# Mutating a nanobody against an HTH crp-type domain

The target, an HTH crp-type domain-containing protein from Gammaproteobacteria: MGNEIAKDQQIHTLLSSYTAEELTASFLLGLSSRYARLSLSPTRFLLPMTRGDIGEYLGLTVETVSRIFTPLQKIGLTSVTNRKIELLDIQNLREIISST

The starting nanobody, numbered sequentially along its chain: QVQLVESGGGSVQAGGSLRLSCAASGNTSGIFNFGWFRQAPGKEREGVAALRFLSDKTYYADSVKGRFTVSLDNAKNTVYLQMNSLKPEDTALYYCAAAKKYRRSDRLYEGDVNYWGQGTQVTVSA

Modelled complex:
């Protein structure tokens, strides 16, 4: 499931232009959109890969990915327990990727 | 809505120090930047210092760099501005500011500010 997103996005091109928080937000919104198209919850889902796998996919260290989840949760955009994630404020999550 | 309340303003002699506080209350979710602006009599309001919440990055205007430090106490939802080596030119009304708009820049632009404090006066005597 996660690997289809990687193939479609040509991840190396994205890495040259974006910050770590932008890449992570884009990844979460991409999963949300895919789940919505499958008639699954767009806001409450399991992450299909570990934070280390997310880092490898995005060209970020696992420490960087984990660090970004902390402030996203603190400012109320996400909630994460183990691999369960809730997107609490999709509008502000989109703000991160729309301000380039 | 977010409410910002400044405190810590006052009068000091040149060379002195003050610490301003800005307590944030209400729904603070989605705030990406906090910062401080000031407006001296007869001048336009200018940005003094800012802190990006998603990173540890800070911004300072050239006129205050090295003398002012912005910091955040997450537990108290309070932003501080430590002002050292104060000069008469620092005399102004100081405003706390918060923005829900994300930008890559470390600078907080006045046009992006969603919430303003009432302002606290700082007066520096020669």
């Amino acid at each position: 499931m996660g690997n289809e997103i990687a193939k479609d996005q040509q991840i190396h091109t994205l890495l040259s232009s974006y910050t770590a928080e932008e890449l992570t937000a884009s990844f979460l919104l991409g999963l949300s959109s895919r789940y919505a198209r499958l008639s699954l919850s767009p806001t409450r889902f399991l992450l299909p890969m570990t934070r280390g796998d997310i880092g490898e996919y995005l060209g970020l260290t696992v420490e960087t990915v984990s660090r970004i989840f902390t402030p996203l949760q603190k400012i109320g955009l996400t909630s994460v327990t183990n691999r369960k994630i809730e997107l609490l404020d999709i509008q502000n999550l989109r703000e991160i990727i729309s301000s380039t | 809505q977010v409410q910002l309340v400044e405190s810590g303003g006052g009068s000091v002699q040149a060379g002195g120090s003050l610490r301003l506080s800005c307590a944030a209350s209400g729904n603070t979710s989605g705030i990406f930047n906090f910062g401080w602006f000031r407006q001296a009599p007869g001048k336009e309001r200018e940005g003094v210092a800012a802190l990006r919440f998603l990173s540890d990055k800070t911004y300072y205007a050239d006129s205050v760099k090295g003398r002012f430090t912005v910091s955040l106490d997450n537990a108290k939802n309070t932003v501080y501005l430590q002002m050292n080596s104060l000069k008469p030119e620092d005399t102004a009304l100081y405003y706390c500011a918060a923005a829900k708009k994300y930008r890559r820049s470390d600078r907080l632009y006045e046009g992006d500010v969603n919430y303003w404090g009432q302002g606290t006066q700082v007066t520096v005597s020669a």

All structures and binding effects here are computed predictions, not experimental measurements.

## 1. L54V, K100L, Y102V

The nanobody's L54, in CDR2, rests against the target's E21, P71, L72, I75 and I96. In CDR3, K100 has no steady partner, while Y102 hydrogen-bonds to the target's T19, E21 and E22.

Predicted binding is reduced, and no reliable pose emerges. Valine shortens the reach of both contact residues and removes tyrosine's hydroxyl, so nonpolar and polar contacts probably suffer together. The starting design remains the parent.

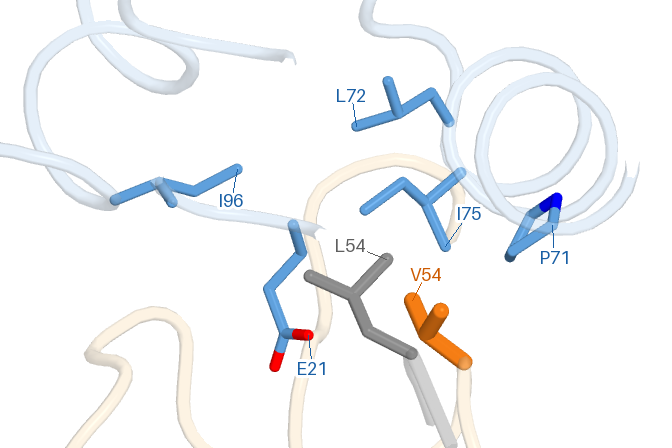
L54V overlaid on the parent's pose near target P71, L72 and I75, with the old side chain gray, the new one orange and target residues blue. Throughout, dashed lines are the polar contacts of just the one model drawn; the text goes by what most predictions agree on, which may be fewer bonds.

## 2. F53W, K100M, Y102L, R104M

F53, in CDR2, leans on the target's K74 and I75. R104, in CDR3, forms a salt bridge with target E22 and a hydrogen bond to the S17 backbone. The noncontacting K100 and hydrogen-bonding Y102 also change.

The variant scores below the parent, with its placement uncertain. Leucine and methionine offer little to the target's glutamates, a likely cost whatever the larger tryptophan does.

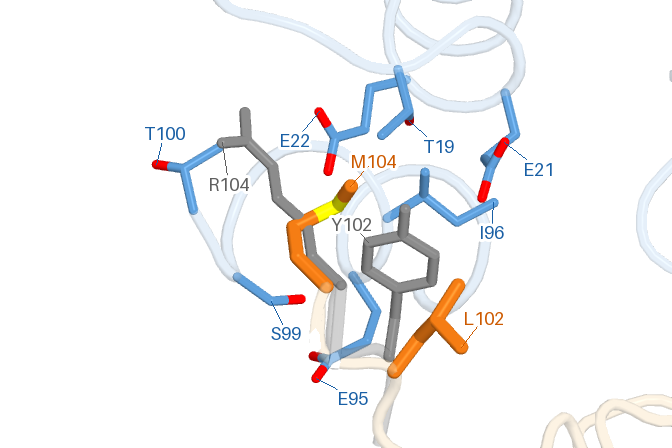
Y102L and R104M overlaid on the parent's pose near target T19, E21 and E22.

## 3. G30L, R104K

G30, in CDR1, makes a backbone-to-backbone hydrogen bond with target I75. It gains a side chain, while R104 trades its guanidinium group for an amine.

The predicted effect is negative, and the pose is unresolved. Leucine may crowd the close backbone approach, or lysine may fail to reach both target S17 and E22.

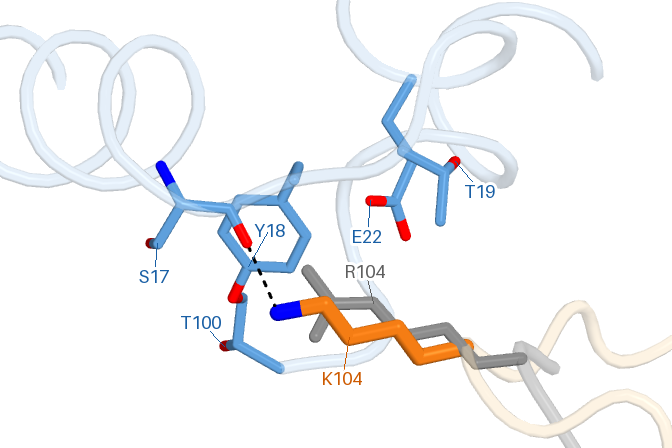
R104K with target S17, T19 and E22.

## 4. G30L, F32L, R52N, R104K

Two mutations join the previous pair. F32, in CDR1, touches the target's I75, E95 and I96, and R52, in CDR2, forms a salt bridge with target E21.

This variant also scores below the parent and has no dependable pose. Asparagine gives up a charge and leucine an aromatic face, but G30L and R104K could account for the drop alone.

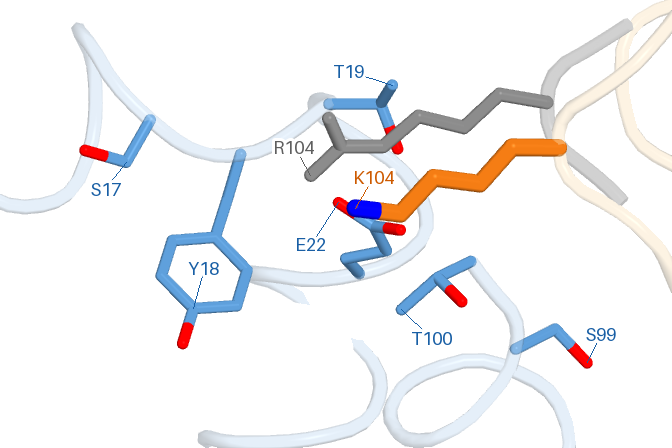
R104K alongside target S17, E22 and T100.

## 5. T28F, R52K, F53I

T28, in CDR1, has no consistent target contact. R52 pairs with target E21, and F53 lies against target K74 and I75.

Predicted binding is greatly improved, and this variant becomes the parent. F28 only grazes target K74 and I75, K52 brushes E21, and I53 sits against I75. Elsewhere, the nanobody's F32 gains contact with target N92, and its framework N77 hydrogen-bonds to target K74. The modest contacts of the mutated residues hardly explain the gain, so the loops may be seating better as a whole.

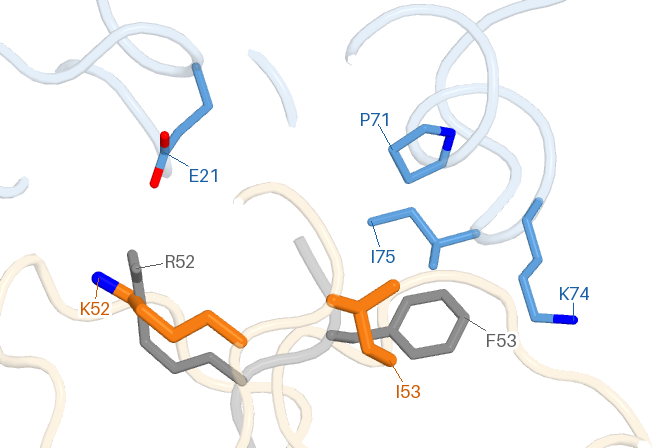
F53I and R52K with target E21, K74 and I75.

## 6. S29N, F32Y, I53N, Y102F

S29, in CDR1, skims the target's I75 and G76. F32 now covers target I75, L77, N92 and I96, I53 touches I75, and Y102 hydrogen-bonds to E21 and E22.

The predicted effect is strongly negative, with no trustworthy pose. The mutations add polar groups beside a largely nonpolar patch and remove a hydroxyl facing the glutamates, plausibly a mismatch on both sides.

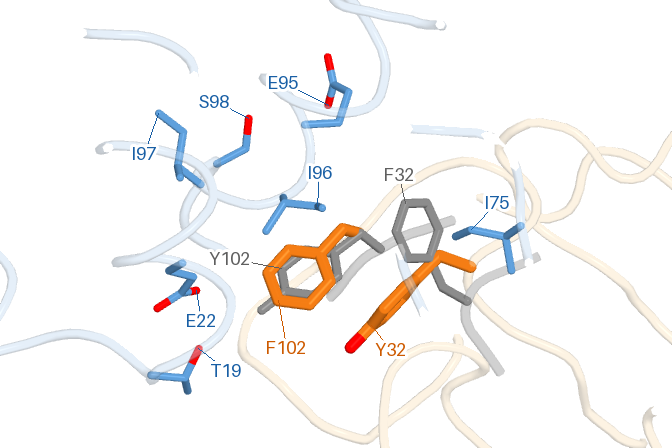
Y102F and F32Y with target T19, E22, I75 and I96.

## 7. S29G, F32Y, S55L

S29 loses its lightly contacting side chain, and F32 again gains a hydroxyl. S55, in CDR2, makes glancing contact with target E21 and R67.

The variant scores far below the parent and cannot be placed reliably. F32Y recurring suggests that a hydroxyl fits poorly near target I75, L77 and I96, though leucine may also be too bulky at the nanobody's position 55.

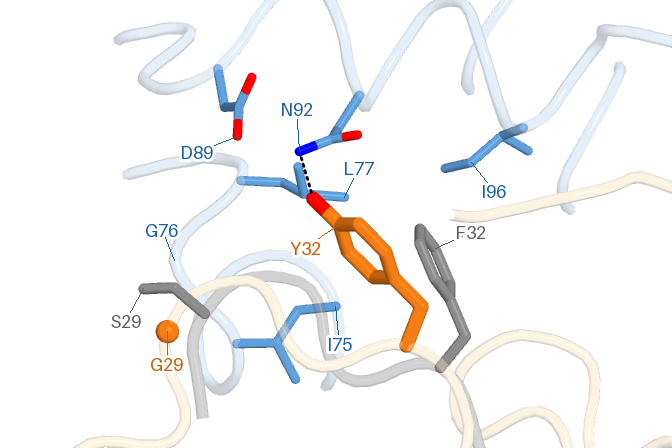
F32Y and S29G near target I75, G76, L77 and I96.

## 8. F32S, R104Q

F32 covers the patch around target I75. R104 pairs with target E22 and lies against Y18 and T100.

Predicted binding is sharply reduced, leaving the pose in doubt. Serine cannot cover what the ring did, and neutral glutamine cannot form a salt bridge, so either loss could be responsible.

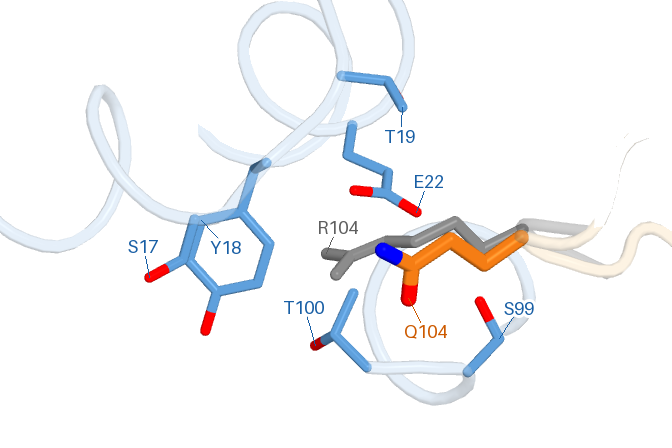
R104Q overlaid on the parent's pose near target Y18, E22 and T100.

## 9. F28Y, L54H

F28 sits at the margin of target K74 and I75. L54 nestles among target P71, L72, I75 and I96, and its backbone hydrogen-bonds to R67.

The variant scores well below the parent, without a settled pose. L54H is the likelier cause, since it puts a flat, polar ring where a branched hydrocarbon fitted.

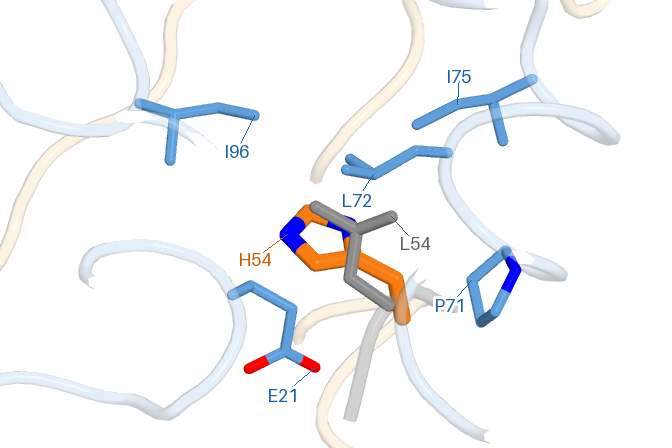
L54H among target P71, L72, I75 and I96.

## 10. G30I, I31V, F32S, S55R

Three consecutive CDR1 residues change, all facing target I75: G30 bonds to its backbone, I31 brushes it and F32 rests on it. S55 is at the edge of target E21 and R67.

The predicted effect is large and negative, and no clear pose is found. A branched residue replacing glycine, together with loss of the F32 ring, probably loosens the loop's hold around target I75.

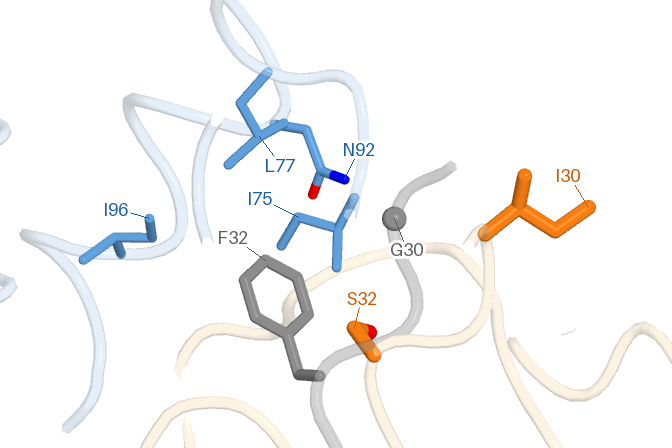
F32S and G30I with target I75, L77, N92 and I96.

## 11. F32D, L54S

F32 and L54 both contact the target's I75 and I96, from different loops.

Predicted binding is much reduced, and the nanobody's position is uncertain. Two small polar residues likely leave this patch poorly covered, and aspartate would be costly to bury there.

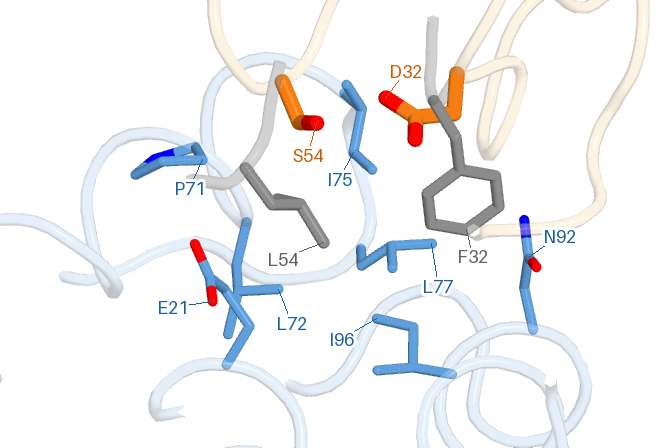
L54S and F32D with target L72, I75, L77 and I96.

## 12. S29H, A99S

S29 makes only faint contact with target I75 and G76. The nanobody's A99, in CDR3, has no steady partner.

The variant scores above the parent and replaces it. H29 touches target G76 and hydrogen-bonds to D89, while the new serine makes no lasting contact. Histidine seems to reach an acidic partner that S29 could not, although an indirect contribution from A99S remains possible.

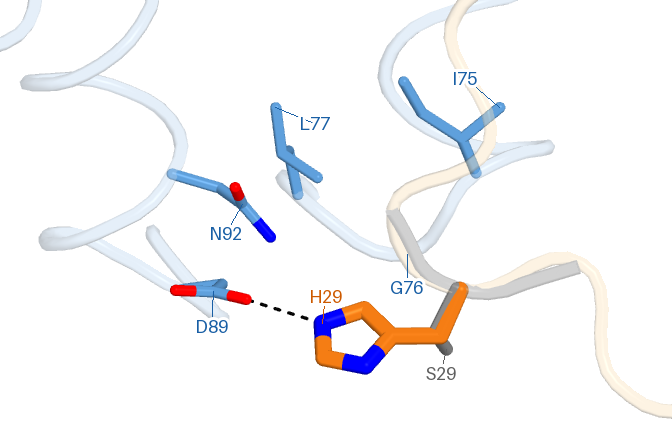
S29H near target G76 and D89.

## 13. N33T, F34M, K57D, D106G

N33 and F34 are in CDR1, K57 in CDR2 and D106 in CDR3. None consistently touches the target.

The predicted effect is positive, and all four mutations are carried forward. The new residues also make no steady contact, but the nanobody's K52 gains a salt bridge with target E21, its N74 hydrogen-bonds to target K74, and its R104 lies against target E22. The benefit is presumably indirect, perhaps through loop shape, and cannot be assigned to one mutation.

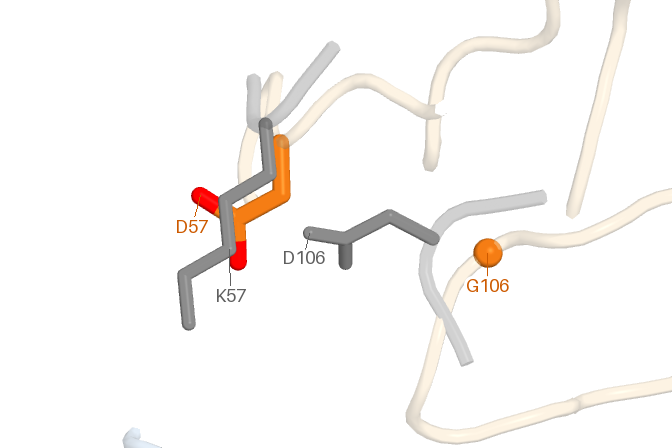
K57D and D106G, with no target residue near enough to be drawn.

## 14. H29M, I31Y

H29 hydrogen-bonds to target D89, while I31 just reaches target I75.

This variant scores far below the parent. M29 touches target G76 but loses the bond to D89, and Y31 still only grazes I75. That supports a role for the histidine's polar contact, though the larger tyrosine could also disturb CDR1.

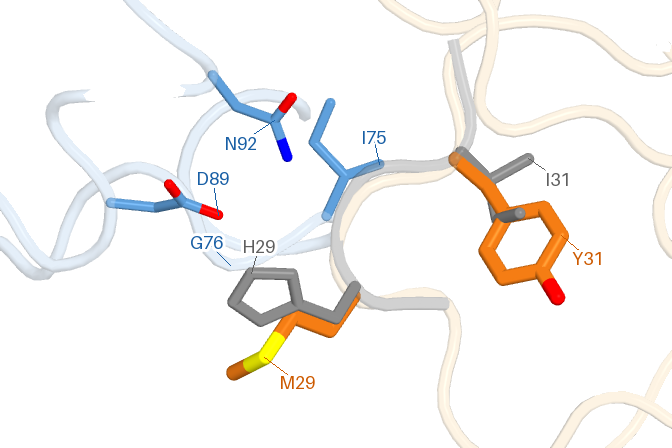
H29M and I31Y with target I75, G76 and D89.

## 15. Y102I, R104Y

Y102 hydrogen-bonds to target T19, E21 and E22. R104 pairs with target E22 and bonds to the S17 backbone.

Predicted binding is heavily reduced, with no credible pose. A tyrosine two positions along apparently cannot make up for losing both the original hydroxyl and the positive charge.

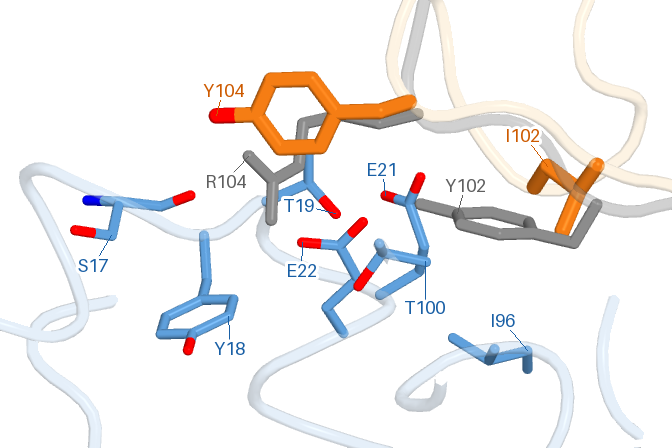
R104Y and Y102I overlaid on the parent's pose near target S17, T19, E21 and E22.

## 16. I31S, I53F, L54Y, S55W

I31 lightly touches target I75, I53 skims P71 and I75, and S55 skims E21. L54 remains tucked against target P71, L72, I75 and I96.

The predicted effect is strongly negative, and the pose is ambiguous. Three consecutive aromatics may overcrowd CDR2. Phenylalanine occupied position 53 in the starting design, so the other mutations are stronger suspects.

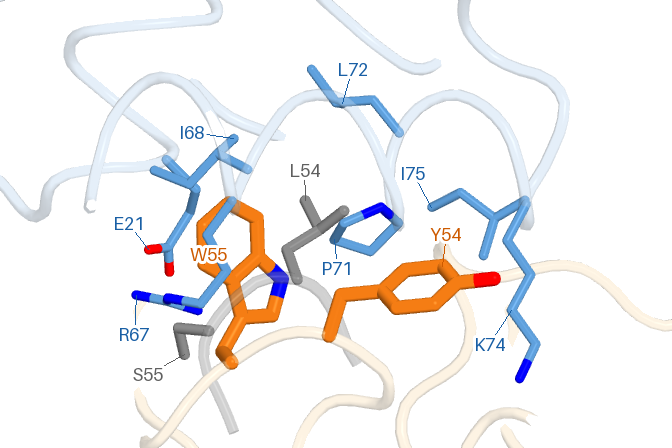
L54Y and S55W overlaid on the parent's pose near target E21, R67, P71 and L72.

## 17. H29Y, L54M, Y102S

H29 bonds to target D89, L54 fills the nonpolar patch by L72, and Y102 bonds to T19, E21 and E22.

The variant falls far below the parent and finds no convincing pose. Serine keeps a hydroxyl but probably lacks the reach to use it. With three contacts altered, little can be said about methionine alone.

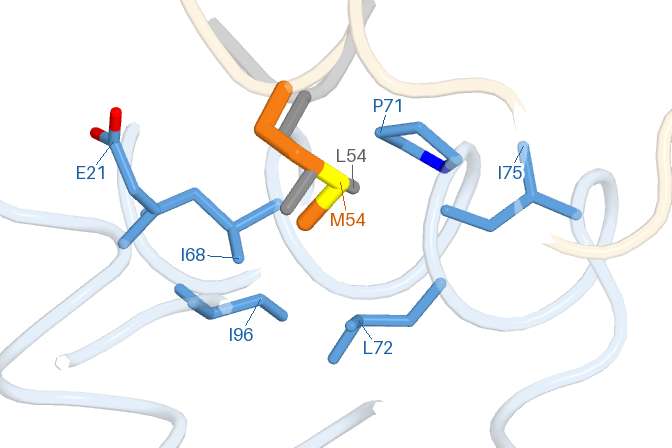
L54M among target P71, L72, I75 and I96.

## 18. L54V, S55Y

L54 spans target E21, P71, L72, I75 and I96. Its neighbor S55 has only a slight contact with target E21.

Predicted binding is greatly reduced. V54 retains only target E21 and L72, while Y55 reaches A20, T64 and I68. The nanobody's N74 gains a backbone hydrogen bond to target K74, but its K101 loses a salt bridge with target E95, and Y102 no longer lies against E22. New contacts at the rim apparently do not repay the losses at the center.

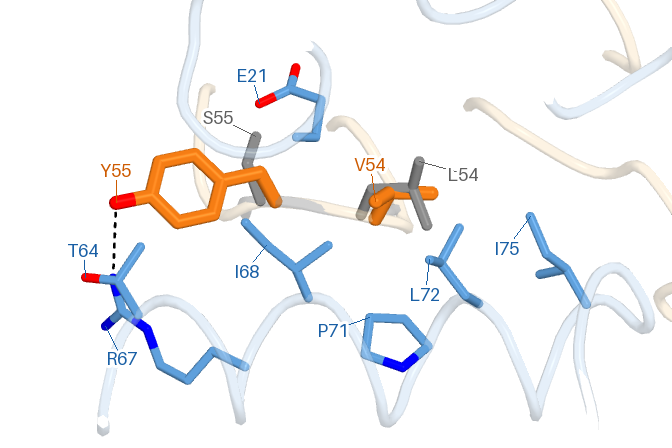
L54V and S55Y with target E21, T64, I68 and L72.

## 19. G30R, F32R, L54M, R104G

G30 bonds to the backbone of target I75, F32 and L54 cover the surrounding patch, and R104 pairs with target E22.

The predicted effect is severely negative, and no pose can be trusted. Positive charge arrives at a mostly nonpolar surface and leaves an acidic one, which likely suits neither.

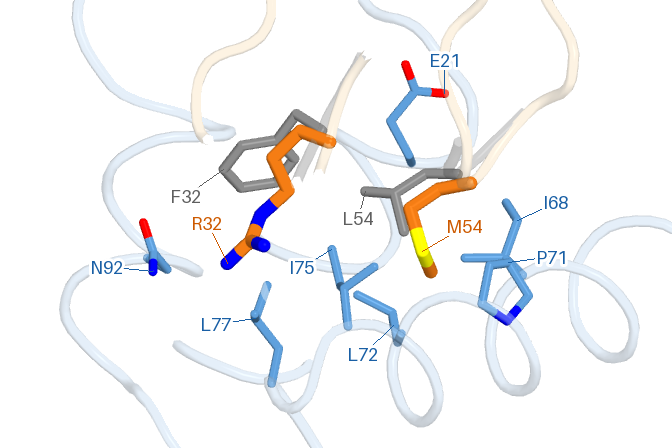
L54M and F32R overlaid on the parent's pose near target L72, I75 and L77.

## What the predictions favor

The best design is variant 13, which scores far above the start and has a confidently modelled interface. It carries T28F, S29H, N33T, F34M, R52K, F53I, K57D, A99S and D106G.

Its sequence: QVQLVESGGGSVQAGGSLRLSCAASGNFHGIFTMGWFRQAPGKEREGVAALKILSDDTYYADSVKGRFTVSLDNAKNTVYLQMNSLKPEDTALYYCAASKKYRRSGRLYEGDVNYWGQGTQVTVSA

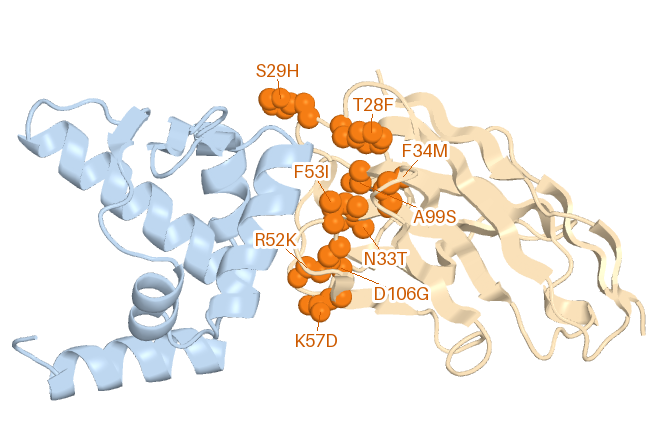
The final complex, with the target pale blue, the nanobody pale orange and side chains that differ from the start as orange spheres.

The predictions favor nonpolar cover for the target's patch around I75 and I96: phenylalanine at nanobody position 32, leucine at 54, and glycine at 30, where the backbones meet. Isoleucine at 53 and a small serine at 55 accompany them.

Around that patch, the target's acidic residues favor hydrogen-bond donors and positive charges. The nanobody's Y102 bonds to target T19, E21 and E22, while R104 engages E22 and the S17 backbone. K52 pairs with target E21, K101 with E95, and H29 bonds to D89. Framework N74 and N77 add hydrogen bonds to target K74.

Every variant that changes G30, F32, L54, Y102 or R104 scores below its parent, even with conservative replacements, although none tests one mutation alone. The predictions therefore favor keeping these residues and exploring the rim and noncontacting loop positions. They argue against polar groups on the nonpolar patch, extra bulk at 30 or 55, and removing the hydroxyl and charge that face the target's glutamates.